# Mutating a minibinder against a death-on-curing family toxin

The target is a death-on-curing family toxin from a type II toxin-antitoxin system of an unclassified Carboxydocella. Its binding site is mostly helical, with aromatic and aliphatic side chains lying among polar and charged ones.

Target sequence: MKVLNIEQLLFLHFSIIEATGGSHGLRDLGLLKAAVARPWAGFGEVEFYPEIYDKAAVLTHSIINNHPFIDGNKRTGIAVGVLTLKINNINFKVDQEEMVRFVMQIAQGQVDWPQIAKWFRRHSCISRS

Starting binder, 71 residues in three helices: DLQERLNRAKDIIRSILRLAKENGEKARETARKAFIEFYKKNVGDGDDDDEEIEEILRLMFEVVLELIKFR

Here is the predicted structure of the unmutated complex.
């Protein structure tokens, strides 16, 4: 299973701001490091987030709700989650209006990571190479 | 620091992303190649010819473009 490292996540955020507007900047490096580490959290040999959908979900949730960036936390949070699925050979497709509504619900604290994982799974299929 | 390097080169990445917004598969493919090259020059540690890294960047480019419609 593959997830972005912190340099790739910083580049993703930078690119999103340049593509879609907003202010550059990292608000809290510690929160960003925590978000990147969260998918691999566990105790002994037990992973807390064993499936790729779970890993993508907690990464999305952490970026959106903990605000490591000055701006673009919603856009970056959903982007990194979707990208995590794609680099692990999972196609994700959803109507953009539905995605906007769901991301807003996450940001408002109405949706937790298990619901995000279920939503990712619902809108995904395994890619053919 | 990475943020400072990216900020100094942001006019280049902005031009790449503008090219990607044009209608045309050729312009988008050119922009994708430039996006990957930009990363290798400004973010990577000089030995990023790994096919895995290039695939991650290709997919990242596509995700960033999908977000242009996500205002």
């Amino acid at each position: 299973m593959k997830v972005l490292n912190i340099e790739q996540l910083l580049f993703l955020h930078f690119s999103i701001i340049e593509a879609t507007g907003g202010s550059h900047g990292l608000r809290d490096l510690g929160l960003l490091k925590a978000a990147v580490a969260r998918p691999w959290a566990g105790f002994g040999e037990v992973e807390f987030y064993p499936e790729i959908y779970d890993k993508a979900a907690v990464l999305t949730h952490s970026i959106i709700n903990n605000h490591p960036f000055i701006d673009g936390n919603k856009r970056t949070g959903i982007a990194v989650g979707v990208l995590t699925l794609k680099i692990n050979n999972i196609n994700f497709k959803v109507d953009q209006e539905e995605m906007v509504r769901f991301v807003m619900q996450i940001a408002q604290g109405q949706v937790d990571w298990p619901q995000i994982a279920k939503w990712f799974r619902r809108h995904s299929c395994i890619s053919r190479s | 620091d990475l943020q400072e390097r990216l900020n100094r080169a942001k006019d280049i990445i902005r031009s790449i992303l503008r090219l990607a917004k044009e209608n045309g598969e050729k312009a988008r493919e050119t922009a994708r190649k430039a996006f990957i090259e930009f990363y290798k020059k400004n973010v990577g540690d000089g030995d990023d010819d790994d096919e895995e890294i290039e695939e991650i960047l290709r997919l990242m480019f596509e995700v960033v473009l999908e977000l242009i419609k996500f205002r």

All structures and binding effects described here are computed; none is measured. Each round mutates the template, meaning the best binder so far, and mutations carry forward only when predicted binding improves.

## Round 1: Q3→L

Problem: I need a binder at least as good as the template. Does Q3→L clear that bar?

Solution: Yes, and it is predicted to surpass it. In helix 1, glutamine only grazes target L10, G25 and L26, whereas leucine settles against L10 and L26. A nonpolar side chain probably suits these two leucines better. The mutation joins the template.

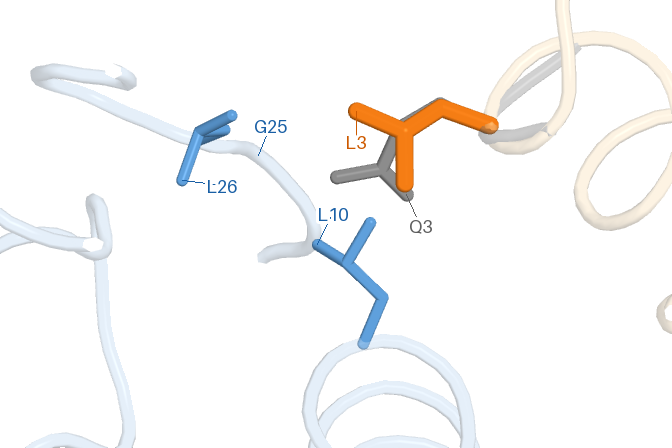
Q3→L beside target L10, G25 and L26, with the old side chain gray, the new one orange and target residues blue. Here and below, any dashes link polar atoms that lie close in one sampled model; some don't hold up in repeat predictions, and the text doesn't count them.

## Round 2: L59→I

Problem: Is the interaction likely to be reinforced by L59→I?

Solution: No, it is predicted to stay as is. This helix 3 leucine rests on target K86 and I87. Isoleucine keeps both and adds L83, while binder R71 meets target T20. The extra contacts bring no evident benefit, and L59 stays.

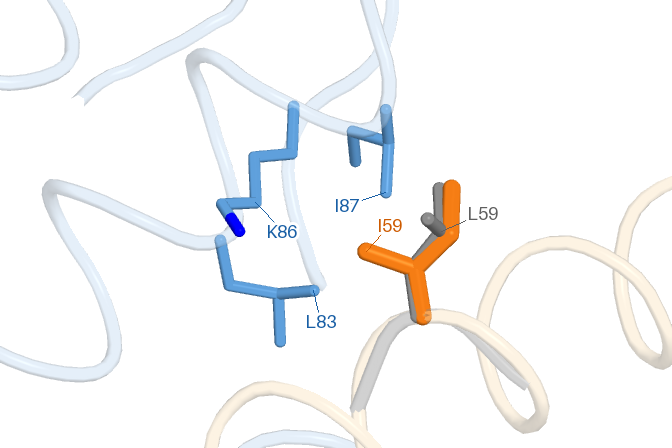
L59→I beside target L83, K86 and I87.

## Round 3: L6→F and K69→V

Problem: Would L6→F with K69→V bind any differently from the template?

Solution: Yes, more weakly, by prediction. In helix 1, phenylalanine adds target L10 to leucine's partners, F11 and F14. In helix 3, valine loses a backbone hydrogen bond to target Q96. Binder L2 also leaves target L10, and binder V43 leaves target F11. Neither mutation can be blamed alone, and both are dropped.

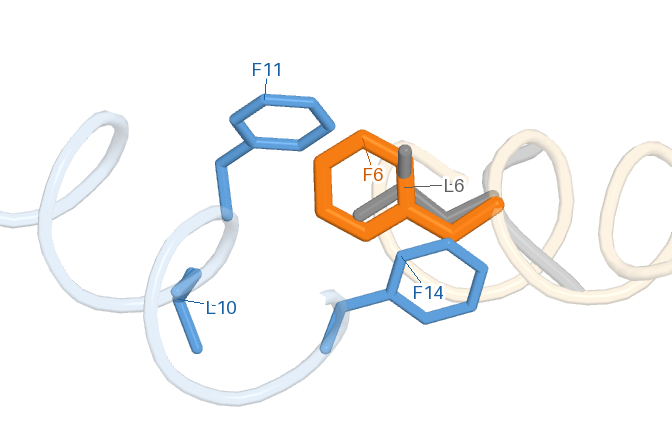
L6→F beside target L10, F11 and F14.

## Round 4: L6→I

Problem: Could you tell me whether L6→I improves affinity?

Solution: No, predicted affinity drops. Leucine touches target F11 and F14, but isoleucine reaches only F14. Branching nearer the backbone may fit these rings less well, and no new contact compensates. L6 stays.

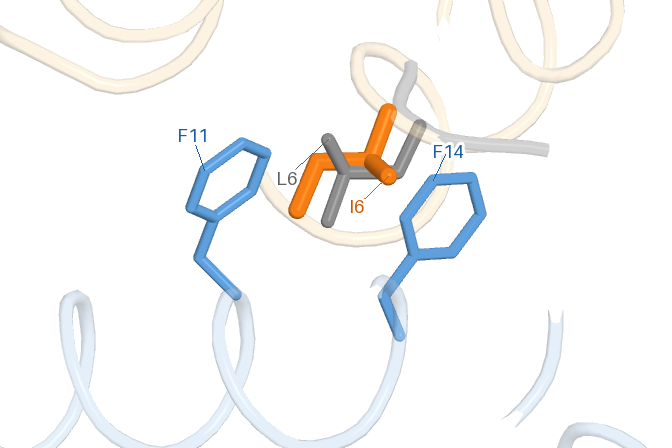
L6→I beside target F11 and F14.

## Round 5: L2→Q

Problem: Is L2→Q something I'd regret ordering?

Solution: Probably; predicted binding gets far worse. Leucine, near the start of helix 1, lies against target E7 and L10, while glutamine merely brushes E7. Binder L3 also loses target L26, and binder Y39 loses target Q8. Nonpolar packing here may help seat the helix, and L2 stays.

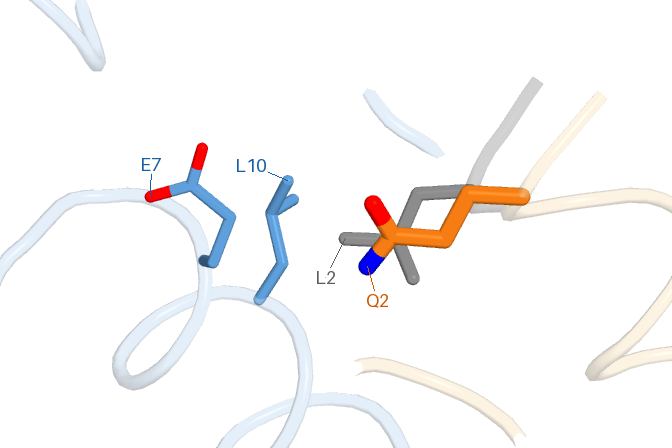
L2→Q beside target E7 and L10.

## Round 6: L17→R

Problem: What is the expected affinity change for L17→R?

Solution: A large decrease. This helix 1 leucine fits against target S15, E18 and A19; arginine keeps only A19. Binder K10 and I13 gain contacts, but L3 and L67 lose some, and binder D45 nears the like-charged target E7. A long, charged side chain seems to unsettle the fit, and it is dropped.

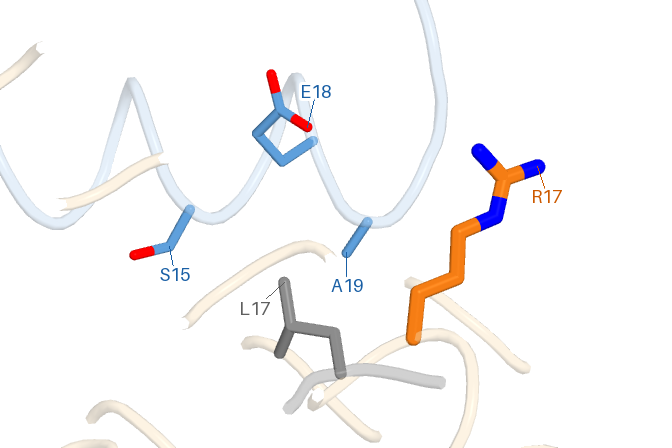
L17→R beside target S15, E18 and A19.

## Round 7: F70→N and R71→Q

Problem: Is the variant with F70→N and R71→Q at least as good as the template?

Solution: Yes, it is predicted to be better. At the end of helix 3, phenylalanine leans on target Q96 and M99; asparagine gives up M99 but hydrogen-bonds to Q96. In the tail, arginine skims Q96, whereas glutamine rests on target T20 and hydrogen-bonds to its backbone. Binder L67 loses target R75. Amides plausibly suit these polar partners, though the credit cannot be divided. Both join the template.

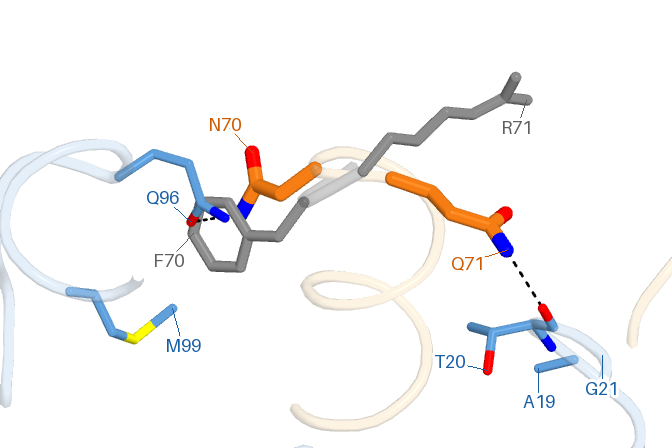
F70→N and R71→Q beside target A19, T20, G21, Q96 and M99.

## Round 8: F38→L

Problem: Is F38→L likely to reinforce the interaction?

Solution: No, modelled binding is about the same. Either side chain reaches target F11 from helix 2, suggesting that a ring is optional here. Binder K10 gains target H24 and binder V43 gains target E7, to little effect. F38 stays.

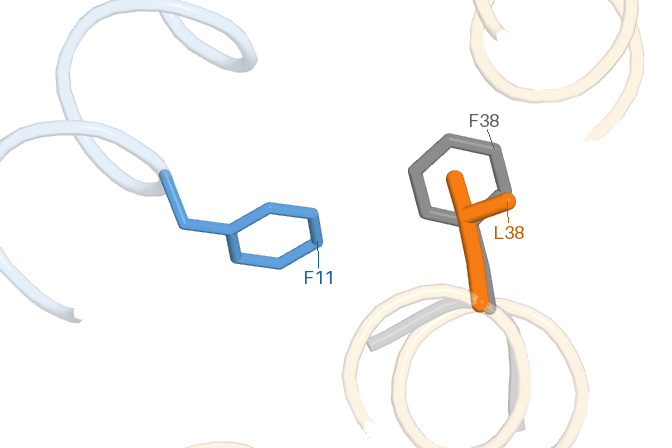
F38→L beside target F11.

## Round 9: D45→R

Problem: Would D45→R make the binder hold the target any differently?

Solution: No, essentially no difference is predicted. Neither residue makes a lasting target contact from this loop, which may be why reversing the charge matters so little. D45 stays.

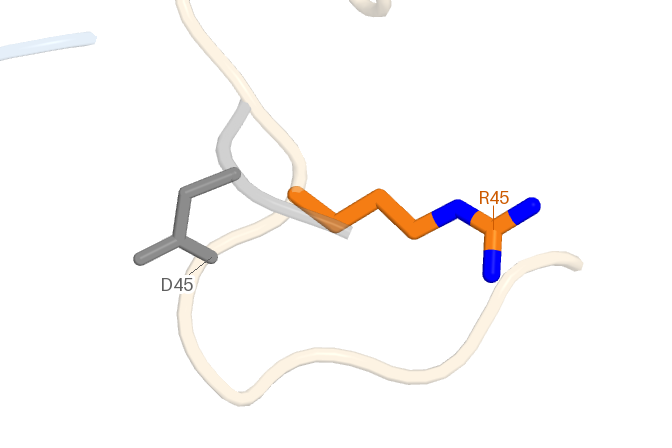
D45→R with the old binder laid onto the new pose and no target residue close enough to draw.

## Round 10: I13→V and L59→A

Problem: Could you tell me whether I13→V with L59→A improves affinity?

Solution: No, computed affinity is steady. In helix 1, valine keeps isoleucine's contacts with target F14 and E18. Alanine retains target K86 but loses I87. Binder V63 loses target K86, while binder E55 forms a salt bridge with target K2, perhaps offsetting the lost packing. The template is unchanged.

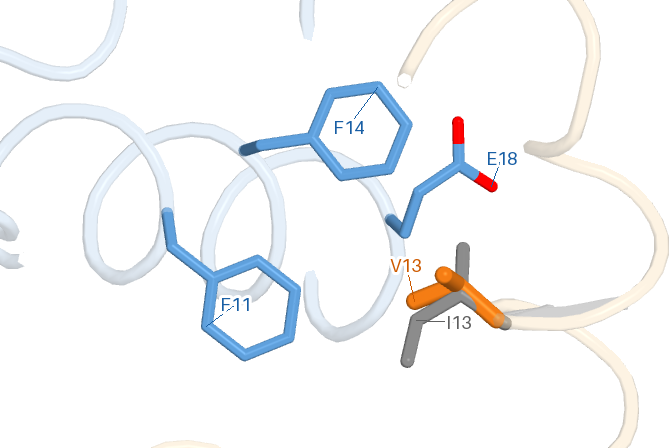
I13→V beside target F11, F14 and E18.

## Round 11: N7→I

Problem: Would I regret ordering N7→I?

Solution: Not really; predicted binding is unchanged. This helix 1 asparagine hardly reaches target F14, while isoleucine meets the target's loop residue H24. Binder L3 gains target G25 and binder F38 gains target F14. The contacts do not explain why no gain follows. N7 stays.

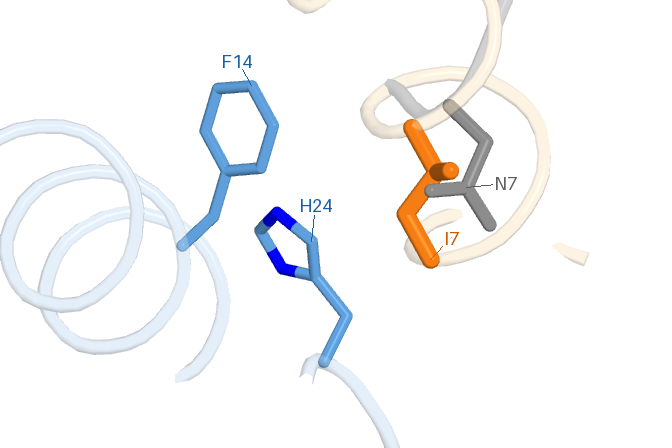
N7→I beside target F14 and H24.

## Round 12: L6→D and N70→A

Problem: What affinity change is expected for L6→D with N70→A?

Solution: None to speak of. Aspartate abandons target F11 and F14, and alanine touches target Q96 without the hydrogen bond. Binder L3 shifts from target L26 onto F11 and F14, possibly standing in for L6. Binder L2 loses target E7 and L10, while binder E4 gains target H24. This rearrangement may mask individual costs. Neither mutation is kept.

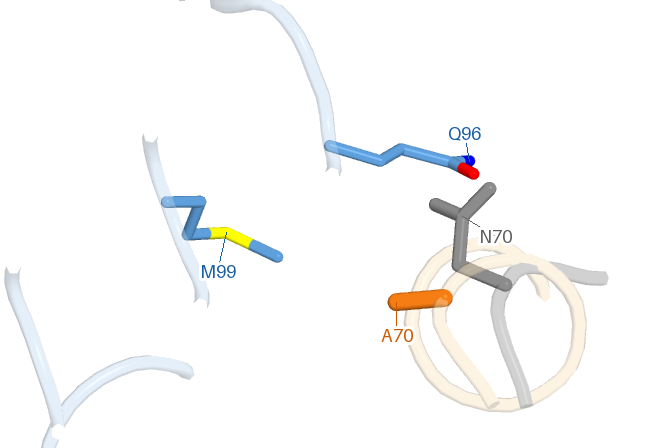
N70→A beside target Q96 and M99.

## Round 13: L17→F and I68→V

Problem: I need to at least equal the template. Does L17→F with I68→V clear that bar?

Solution: Yes, it is predicted to match it. Phenylalanine keeps target A19 but loses E18, and valine preserves helix 3's contact with A19. Binder I13 and V64 gain packing, while binder L3 loses target L26. Other nonpolar shapes seem acceptable around A19, but the template is unchanged.

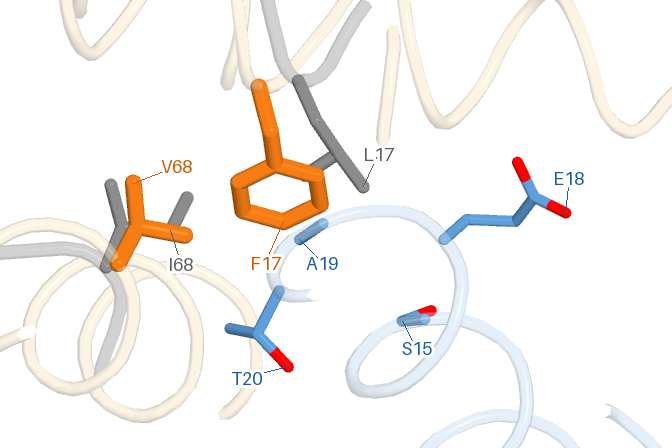
L17→F and I68→V beside target S15, E18, A19 and T20.

## Round 14: I13→M

Problem: Is the interaction likely to be reinforced by I13→M?

Solution: Yes, reinforcement is predicted. Methionine keeps isoleucine's contacts with target F14 and E18 and extends to F11, while binder F38 gains target F14. The longer, flexible chain probably fills space beside the two rings more fully. M13 joins the template.

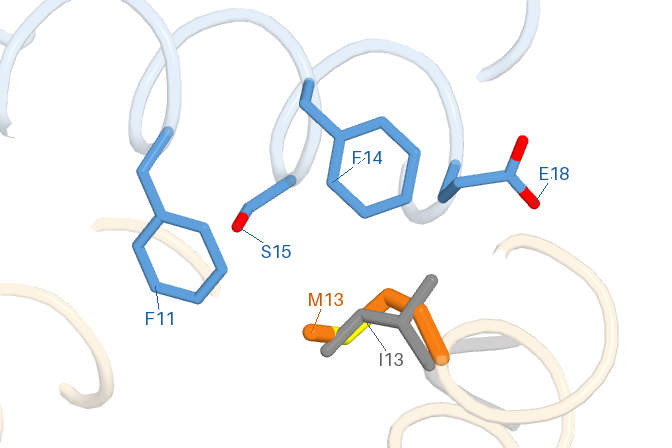
I13→M beside target F11, F14, S15 and E18.

## Round 15: F35→R

Problem: Would F35→R bind any differently from the template?

Solution: Yes, far more weakly, by prediction. This helix 2 phenylalanine covers target F11 and S15. Arginine still touches F11 and hydrogen-bonds to S15, and binder E62 pairs with target K86. However, binder Y39 and M60 lose target Q8, and binder V64 loses target S15. Putting a charge in this largely nonpolar patch probably costs more than the polar contacts repay. F35 stays.

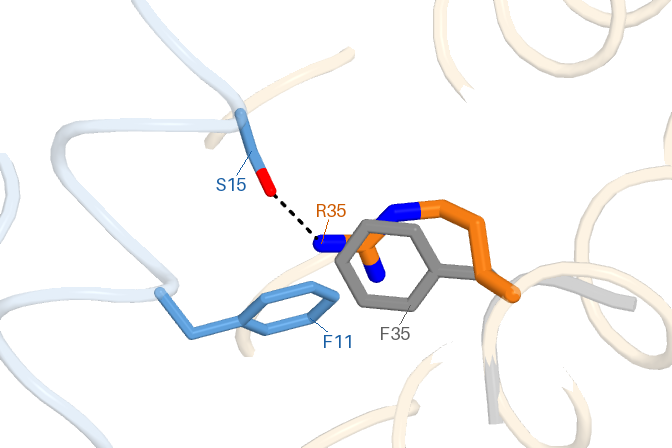
F35→R beside target F11 and S15.

## Round 16: N7→I

Problem: Could you tell me whether N7→I improves affinity now that the template carries M13?

Solution: No, predicted affinity holds steady. Asparagine has no stable target partner, and isoleucine again finds target H24, while binder L3 trades target L10 for G25. Touching this loop appears to add little, and N7 stays.

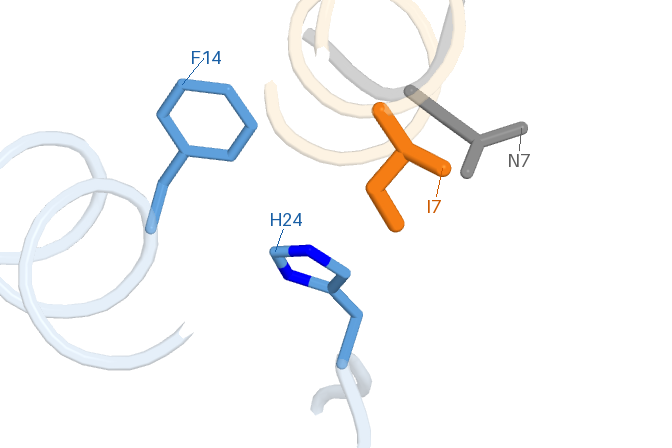
N7→I beside target F14 and H24.

## Round 17: D45→R

Problem: Is D45→R on the current template something I'd regret ordering?

Solution: Not really; modelled binding is unchanged. Where aspartate has no lasting contact, arginine now forms a salt bridge with target E7. Competition from water and loop flexibility may cancel its value. D45 stays.

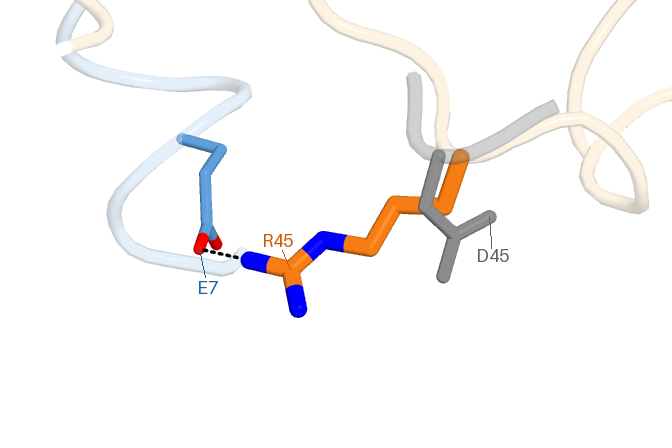
D45→R beside target E7.

## Round 18: Y39→L and I56→F

Problem: What is the expected affinity change for Y39→L with I56→F?

Solution: A large decrease. In helix 2, tyrosine lies against target Q8 and F11, whereas leucine only grazes S15. In helix 3, phenylalanine adds target L4, Q8 and L83 to isoleucine's I87. Binder N70 gains a backbone hydrogen bond to target Q96, but binder F35 and F38 lose target F11, and binder E52 loses target K2. Uncovering F11 is a plausible cause, though either mutation could be responsible. Both are dropped.

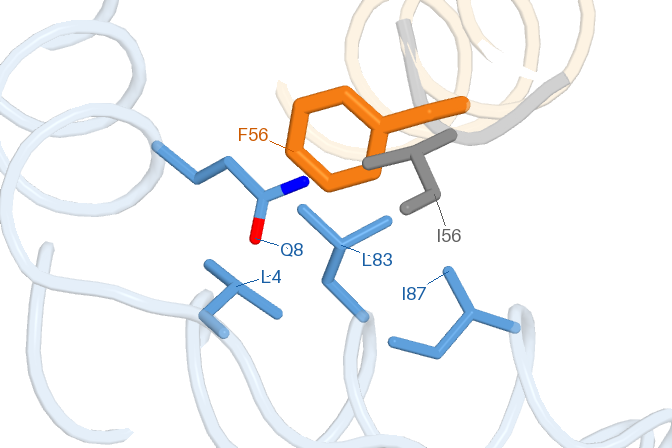
I56→F beside target L4, Q8, L83 and I87.

## Round 19: K10→R and L17→R

Problem: I need a binder at least as good as the template. Does K10→R with L17→R qualify?

Solution: No, it is predicted to fall short. In helix 1, R10 keeps lysine's contact with target F14, adds H24 and forms a salt bridge with E18. Binder R17 retains target A19 but swaps packing against E18 for a hydrogen bond to its backbone. Binder L3 loses target L10. Round 6 makes R17 the likelier culprit, and neither mutation is kept.

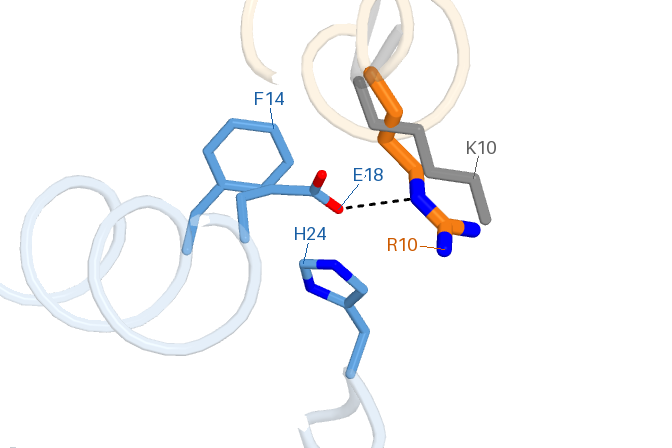
K10→R beside target F14, E18 and H24.

## The resulting design

The best design carries Q3→L, I13→M, F70→N and R71→Q. It is predicted to bind far better than the start, and its interface is modelled with confidence.

Final sequence: DLLERLNRAKDIMRSILRLAKENGEKARETARKAFIEFYKKNVGDGDDDDEEIEEILRLMFEVVLELIKNQ

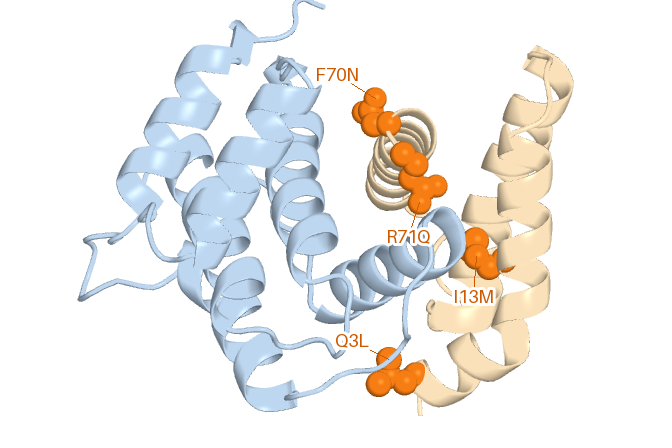
The whole final complex, with the target pale blue, the binder pale orange and side chains that differ from the start as orange spheres.

## What this target wants

The predictions favor nonpolar cover over target F11 and F14, supplied by binder L6, M13, F35, F38 and Y39, with support from V43, L57 and M60. Shape matters: methionine outperforms isoleucine at binder position 13, and leucine outperforms isoleucine at 6. They also favor leucines at binder positions 2 and 3 against target L10, and a nonpolar residue at 17 beside target A19. At the binder's C-terminus, they favor the amide pair N70 and Q71, which hydrogen-bond to target Q96 and T20.

Binder positions 7, 38, 45 and 59 tolerate the replacements tried without predicted gain, even when contacts are added. The changes to avoid are arginine at binder position 17 or 35, glutamine at 2, isoleucine at 6, and the pairs L6→F with K69→V and Y39→L with I56→F.